# Binding the exposed strands of a bacterial ammonia monooxygenase

The exposed edge of a β-strand poses a particular chemical problem. Its backbone offers hydrogen bonds, but only to a partner held in register, and that partner must also accommodate the surrounding mixture of charged and nonpolar side chains. The target here, a bacterial protein annotated as ammonia monooxygenase, presents such strands to a 66-residue minibinder. All structures and binding outcomes below are computed, and none comes from an experiment.

Target sequence: MSKVREIKSSLNETKLLFECPGCGYAHVVDSRWNFNDDFDKPTFSPSVLVNKDDSTRRCHSFVTDGKIRFLDDCYHELAGKTVDLPDLDLDEWE

Starting binder sequence: QKKDKLYYLEYKEDGKIYSYLLEFLKNGGFKVYLVRFDGNNARLKKVKDKKMVKFFLKKYEEERNQ

Backbone model:
């Protein structure tokens, strides 16, 4: 089961969807990121920074080879830790 | 070769915008998820009502004009 899913729009824009185990919901990246085209062991560059202006919700990570490394400034309990990205199972999101 | 792409569309009704994702399955079936983006965050909810799933599929087909 893939860790990343591709989202296409009618404007040929592409987003890449993954589950963040620290936040418990999904993040998306777009063409501003490089992606290694490996949906089972994704690498994005540069880092993924979400909610940068709200330290109570900030999540900052590096996704490399199917793992996610959280920087110390994340709001959640995985700050400073590295874990495997979960398999992305959209059927569980009801 | 990429598999299991999700196709993004919007639908307006009664002043509300419904953003959804359509997934075409290898067996010829399809699934629909409502989605809300907030910056680089996304929240998805699977649409289970079969009438609504068919409705969103029709909207997708209309936008393709084919």
């Amino acid at each position: 089961m893939s860790k990343v899913r591709e989202i296409k729009s009618s404007l040929n824009e592409t987003k890449l969807l993954f589950e963040c185990p620290g936040c418990g919901y999904a993040h998306v990246v777009d063409s501003r990121w490089n992606f290694n085209d490996d949906f089972d062991k994704p690498t994005f560059s540069p880092s993924v920074l979400v909610n940068k202006d709200d330290s109570t919700r900030r999540c900052h990570s590096f996704v490399t080879d199917g793992k996610i490394r959280f920087l110390d400034d994340c709001y959640h309990e995985l700050a400073g830790k590295t874990v495997d990205l979960p398999d992305l199972d959209l059927d569980e999101w009801e | 070769q990429k598999k299991d792409k999700l196709y993004y569309l919007e639908y307006k009704e009664d002043g509300k915008i419904y953003s959804y994702l359509l997934e075409f399955l290898k067996n010829g079936g399809f699934k629909v998820y409502l989605v809300r983006f907030d910056g680089n965050n996304a929240r998805l909810k699977k649409v289970k009502d079969k009438k609504m799933v068919k409705f969103f599929l029709k909207k997708y087909e209309e936008e393709r004009n084919q």

In the starting model, the binder's first strand pairs with the target at E6 and K8, while its fourth strand and the preceding loop pair with target A26 and V28. Binder lysines reach the acidic target residues D91 and E94. Each step edits the best design so far, called the parent, and is compared with it.

## 1. L6K

There is reason to expect that L6K makes binding to the target far weaker. In the parent, binder L6 lies on the first strand against target R5, I7 and L90, and its backbone hydrogen-bonds with target E6 and K8. The variant cannot be placed on the target with confidence. Lysine plausibly fails because it brings a charge into a largely nonpolar niche, close to an arginine of like charge.

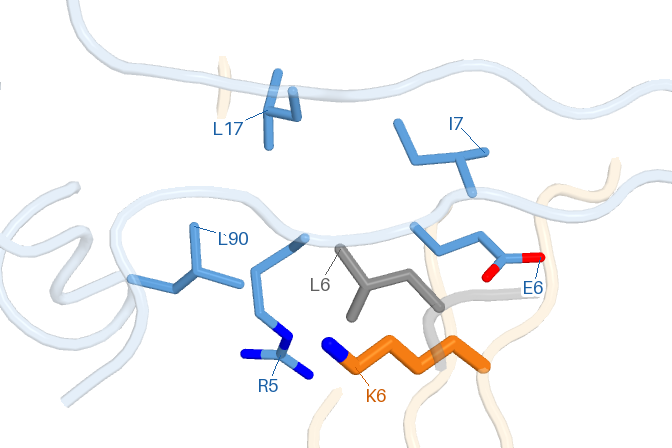
L6K laid onto the parent's pose, with the old side chain in gray, the new one in orange, and target residues R5, E6, I7, L17 and L90 in blue. Dashes in these pictures mark polar contacts in a single prediction; a bond that most other predictions lack is treated as absent in the text.

## 2. Y8L + Y33W + K45R

Variant Y8L + Y33W + K45R behaves in the model as an improved binder. On the first strand, binder L8 keeps the tyrosine's contact with target S9 and backbone pairing with target K8, and adds a nonpolar contact with target I7. On the third, binder W33 still rests against target L90 and now hydrogen-bonds to its backbone, as an indole NH is equipped to do. On the fourth, binder R45 lies against target E94, which the lysine only grazed. Any of these could contribute, and all three edits are carried forward as the new parent.

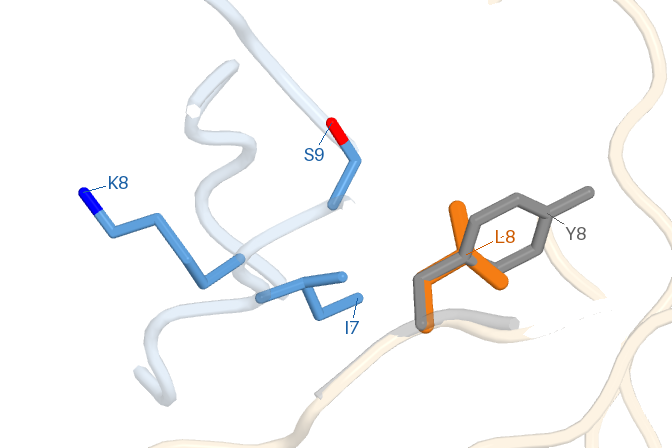
Y8L beside target I7, K8 and S9.

## 3. R64I

Carrying R64I, the modelled complex appears about as stable as the parent's. Position 64 lies in the binder's helix, where neither residue keeps contact with the target. A salt bridge between binder D38 and target R57 disappears without evident cost. The parent is retained.

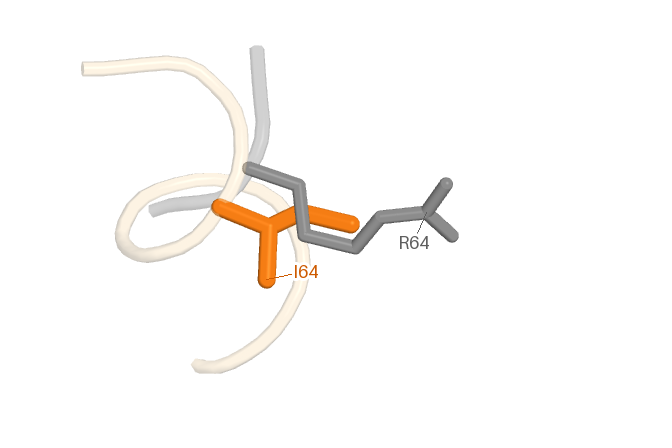
R64I, with no target residue near enough to be drawn.

## 4. E13D + L44A + K46R

E13D + L44A + K46R is expected to weaken binding. Binder position 13 stays clear of the target. On the fourth strand, binder L44 touches target L17 and W93, whereas alanine reaches only W93. Binder K46 forms a salt bridge with target D91 and pairs with the backbone of target W93; arginine gives up both for a salt bridge with target E94. The hydrogen bond from binder W33 to target L90 is also lost. Reduced nonpolar burial and rearranged polar contacts are both possible causes, and the edits are discarded.

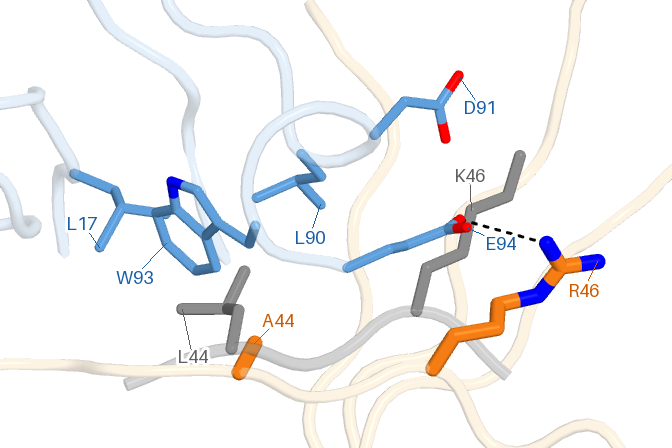
K46R and L44A among target L17, L90, D91, W93 and E94.

## 5. Q1R

Variant Q1R is predicted to bind about as well as the parent. Neither residue at the binder's amino terminus holds on to the target, so the added charge has no lasting partner. The bridge from binder D38 to target R57 again lapses, and the parent stands.

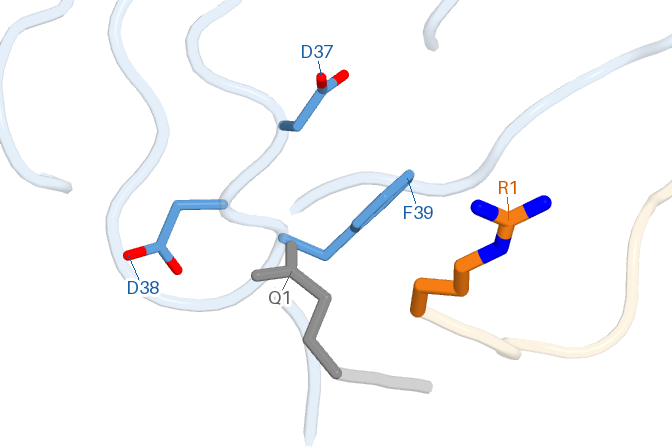
Q1R, shown with target D37, D38 and F39.

## 6. K5I

Carrying K5I, the computed complex appears more stable than the parent's. In the loop leading into the binder's first strand, K5 touches target E6, while isoleucine touches both E6 and K8. A β-branched side chain may favor the extended backbone needed here and cover the aliphatic stems of those residues. Removing a positive charge near target K8 could also help. The gain comes despite loss of the bridge from binder D38 to target R57, and this variant becomes the parent.

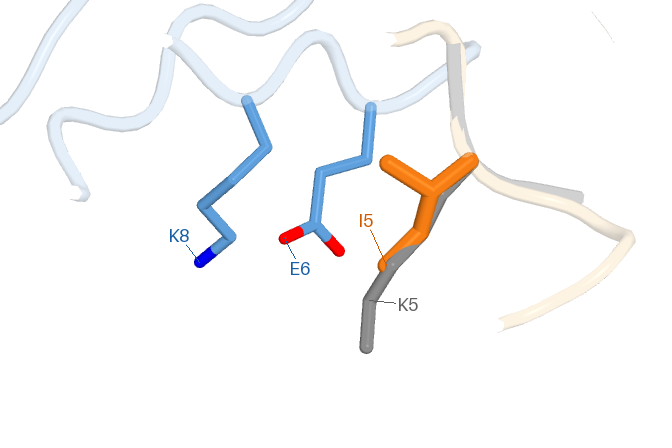
K5I beside target E6 and K8.

## 7. Y18I + K46R + E63A

There is reason to expect that Y18I + K46R + E63A makes binding neither stronger nor weaker. Binder positions 18 and 63 lie outside the interface. Binder R46 again abandons target D91 and W93 for E94. Binder W33 loses its hydrogen bond to target L90 but gains contact with target W93 and E94, and binder K31 gains a salt bridge to target E94. These exchanges seem to balance. That points to L44A as the likelier liability in step 4, although it is never tested alone. The parent is unchanged.

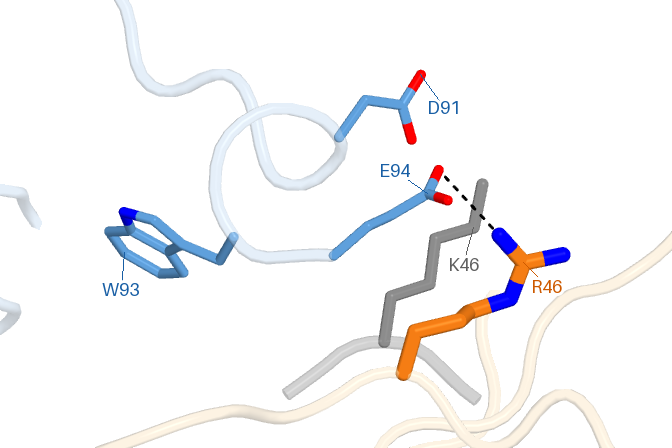
K46R near target D91, W93 and E94.

## 8. L6P + L8W + K31H

Variant L6P + L8W + K31H behaves in the model as a severely compromised binder. No reliable complex emerges. Proline lacks the amide hydrogen with which binder L6 can pair to the target strand, tryptophan is much bulkier than the leucine beside target I7, and histidine is a short, mostly neutral substitute for the lysine that bridges to target D91. Any of these could do harm, and none is kept.

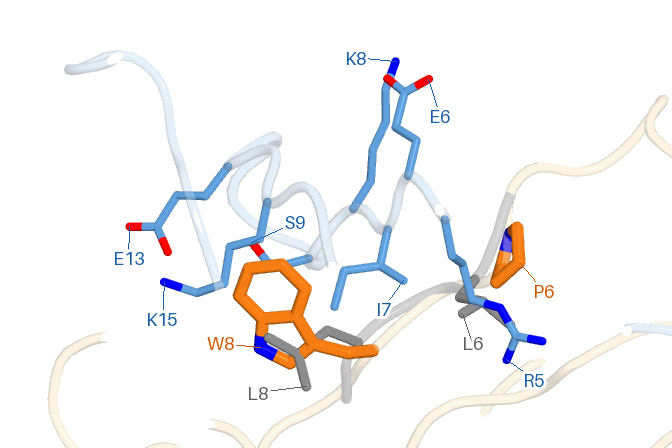
L8W and L6P alongside target R5, E6, I7, K8, S9, E13 and K15.

## 9. R64I

With R64I, now combined with the isoleucine at binder position 5, the predicted complex appears about as stable as the parent's. As before, this helical position makes no sustained contact with the target, and the edit is not adopted.

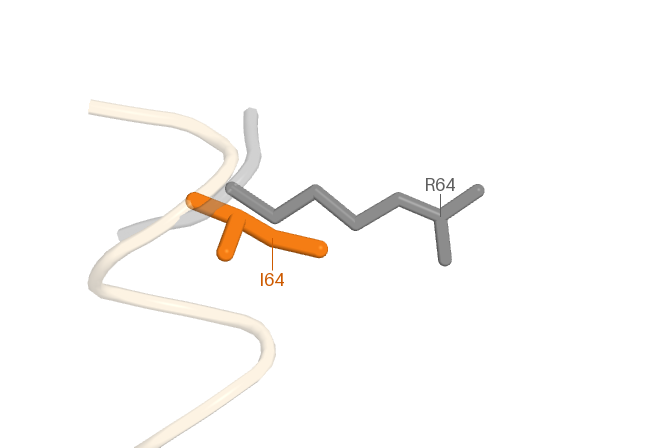
R64I, with no target residue within drawing distance.

## 10. K58R

K58R is expected to leave binding essentially unchanged. The edit preserves the charge at another position in the binder's helix, and neither side chain engages the target. The parent remains.

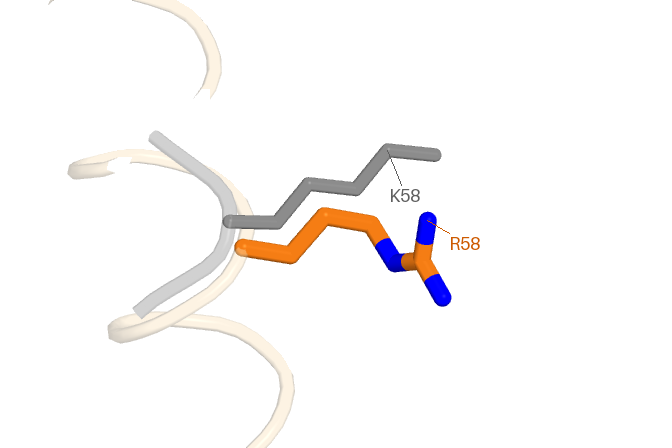
K58R, with no target residue close enough to appear.

## 11. D4E + E23W + N40F

Variant D4E + E23W + N40F is predicted to be a poorer binder. Binder E4 preserves the backbone hydrogen bond to target R5. On the second strand, binder W23 leans against that arginine but cannot replace the glutamate's salt bridge. In the loop, binder F40 keeps the backbone pairing with target V28 and reaches target R32 and W33, but loses the asparagine's side-chain hydrogen bond to the V28 backbone. Binder K46 also loses its pairing with target W93. The new aromatic contacts apparently do not repay the polar ones, and the parent is kept.

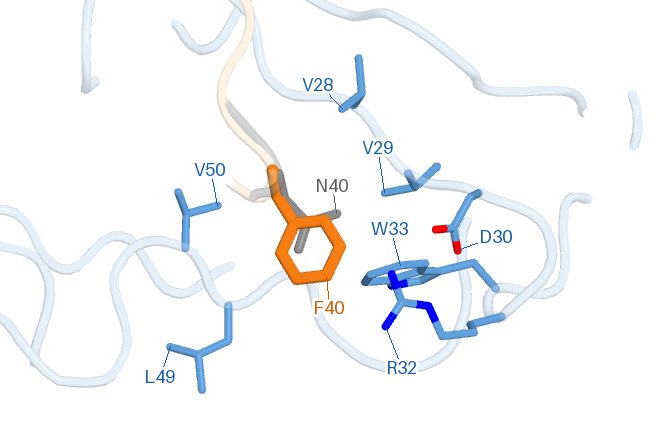
N40F amid target V28, V29, D30, R32, W33, L49 and V50.

## 12. L6E + K31V + N40T

Carrying L6E + K31V + N40T, the modelled complex appears far less stable than the parent's. Its geometry is too uncertain to assign contacts. Glutamate puts a charge where binder L6 meets target I7 and L90, valine cannot form a salt bridge with target D91, and threonine may be too short to reproduce the asparagine's bond to target V28. The first recalls step 1, though it is not isolated here. All are discarded.

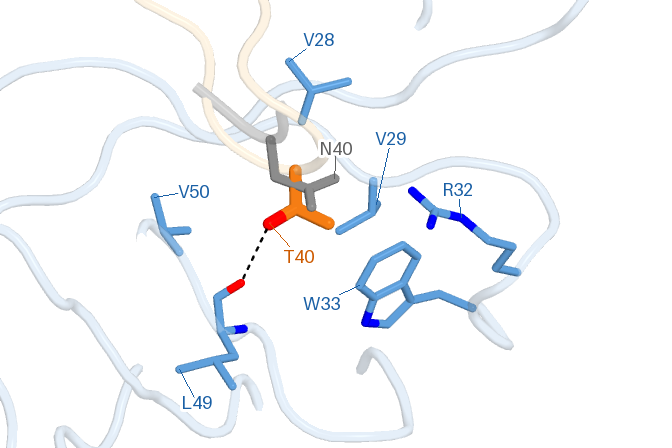
N40T with target V28, V29, R32, W33, L49 and V50.

## 13. I5K + A42L + R45A

There is reason to expect that I5K + A42L + R45A makes binding much weaker. The restored binder K5 leaves target E6 and K8 and only brushes target R5, while binder A45 loses target E94. Binder L42 keeps its backbone pairing with target A26 and adds side-chain contact with A26 and L17. The first strand's contacts shift: binder L6 no longer pairs with target E6, and binder Y7 gains target S9 and S10. Since earlier parents tolerate lysine at position 5, crowding by the leucine may contribute, but the causes cannot be separated. The parent stands.

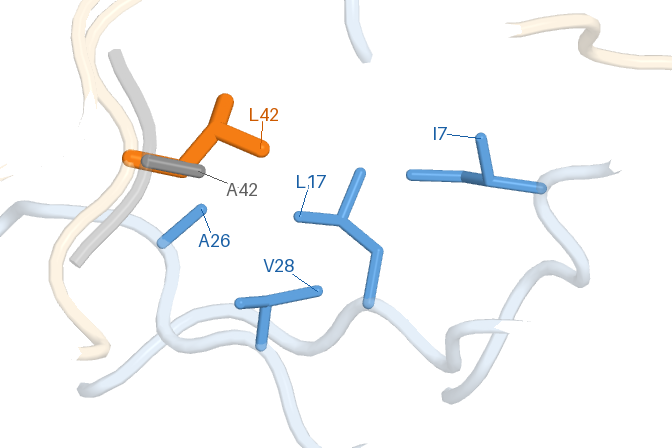
A42L among target I7, L17, A26 and V28.

## 14. I5L + E23Y + R45N

Variant I5L + E23Y + R45N behaves in the model as a compromised binder. Binder L5 touches target K8 but not E6, and binder N45 loses target E94. Binder Y23 trades the salt bridge with target R5 for contact with target L90 and a hydrogen bond to target D91. Although binder D4 takes up a salt bridge with target R5, binder L6 again loses its pairing with target E6. The result is consistent with preferences for β-branching at position 5 and an acid at 23, without establishing either. The edits are dropped.

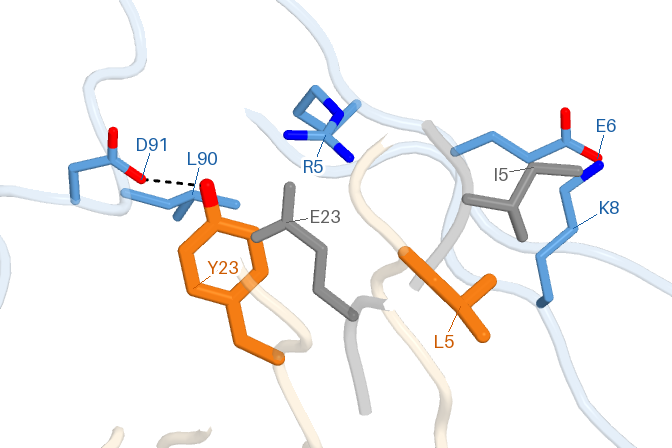
E23Y and I5L with target R5, E6, K8, L90 and D91.

## 15. L6F + N40A + N41H

With L6F + N40A + N41H, the computed complex appears much less stable than the parent's. The binder finds no dependable placement. Phenylalanine may be too large for the niche of binder L6, and alanine removes the side-chain bond to target V28. Binder N41, which rests on target Y25 and hydrogen-bonds to target H27 and N51, becomes a ring of different geometry. Both paired strands are altered at once, so no single edit can be blamed, and none is retained.

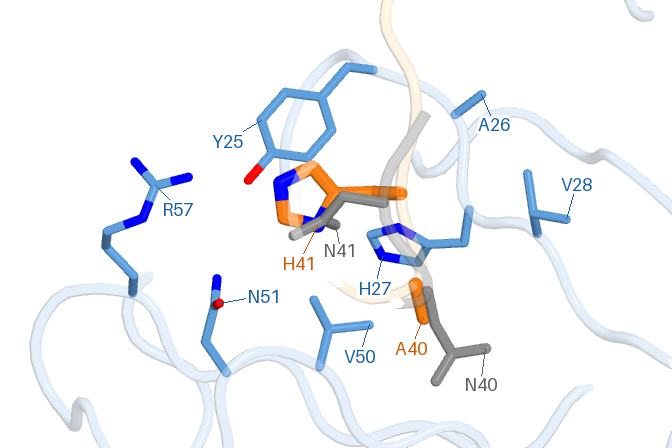
N41H and N40A near target Y25, A26, H27, V28, V50, N51 and R57.

## 16. F37N

F37N is expected to weaken binding greatly. On the third strand, binder F37 lies against target K15 and V28, whereas the small, polar asparagine holds no contact. Binder N41 also loses its hydrogen bond to target N51. A new backbone bond from binder L8 to target S10 and the return of the bridge from binder D38 to target R57 do not compensate. The ring probably supplies nonpolar burial between the two paired strands, and the parent keeps it.

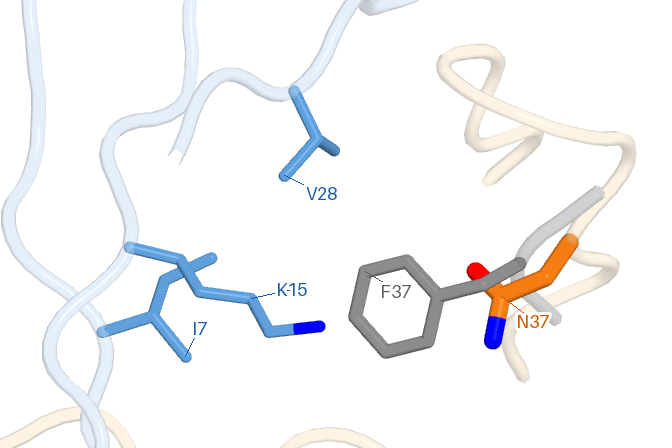
F37N beside target I7, K15 and V28.

## What the target asks of a binder

The best design is that of step 6, which carries K5I + Y8L + Y33W + K45R. It is predicted to bind better than the starting design, with a confidently modelled interface.

Final binder sequence: QKKDILYLLEYKEDGKIYSYLLEFLKNGGFKVWLVRFDGNNARLRKVKDKKMVKFFLKKYEEERNQ

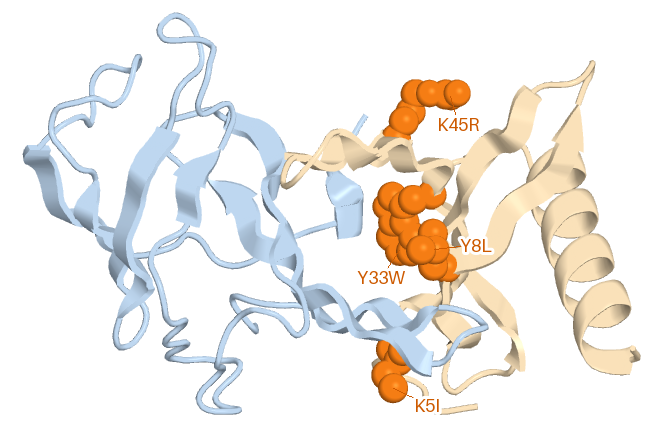
The final complex, with the target in pale blue, the binder in pale orange, and side chains that differ from the start as orange spheres.

The predictions favor a binder that pairs with both target strands and buries nonpolar side chains around them. Single edits give the clearest evidence: leucine at binder position 6 against target I7 and L90, phenylalanine at 37 against target K15 and V28, and isoleucine at 5 across target E6 and K8. Combined edits support, less directly, leucine at binder positions 8 and 44, a small residue at 42, tryptophan at 33 and arginine at 45.

Around this core, the models favor keeping the hydrogen-bonding binder asparagines N40 and N41, an acid at binder position 23 for target R5, and basic residues at 31 and 46 for target D91 and E94. They disfavor a charge at position 6 and a small polar residue at 37, and every variant that replaces binder L6 loses a reliable complex. Edits at the binder's amino terminus or in its helix offer no predicted gain.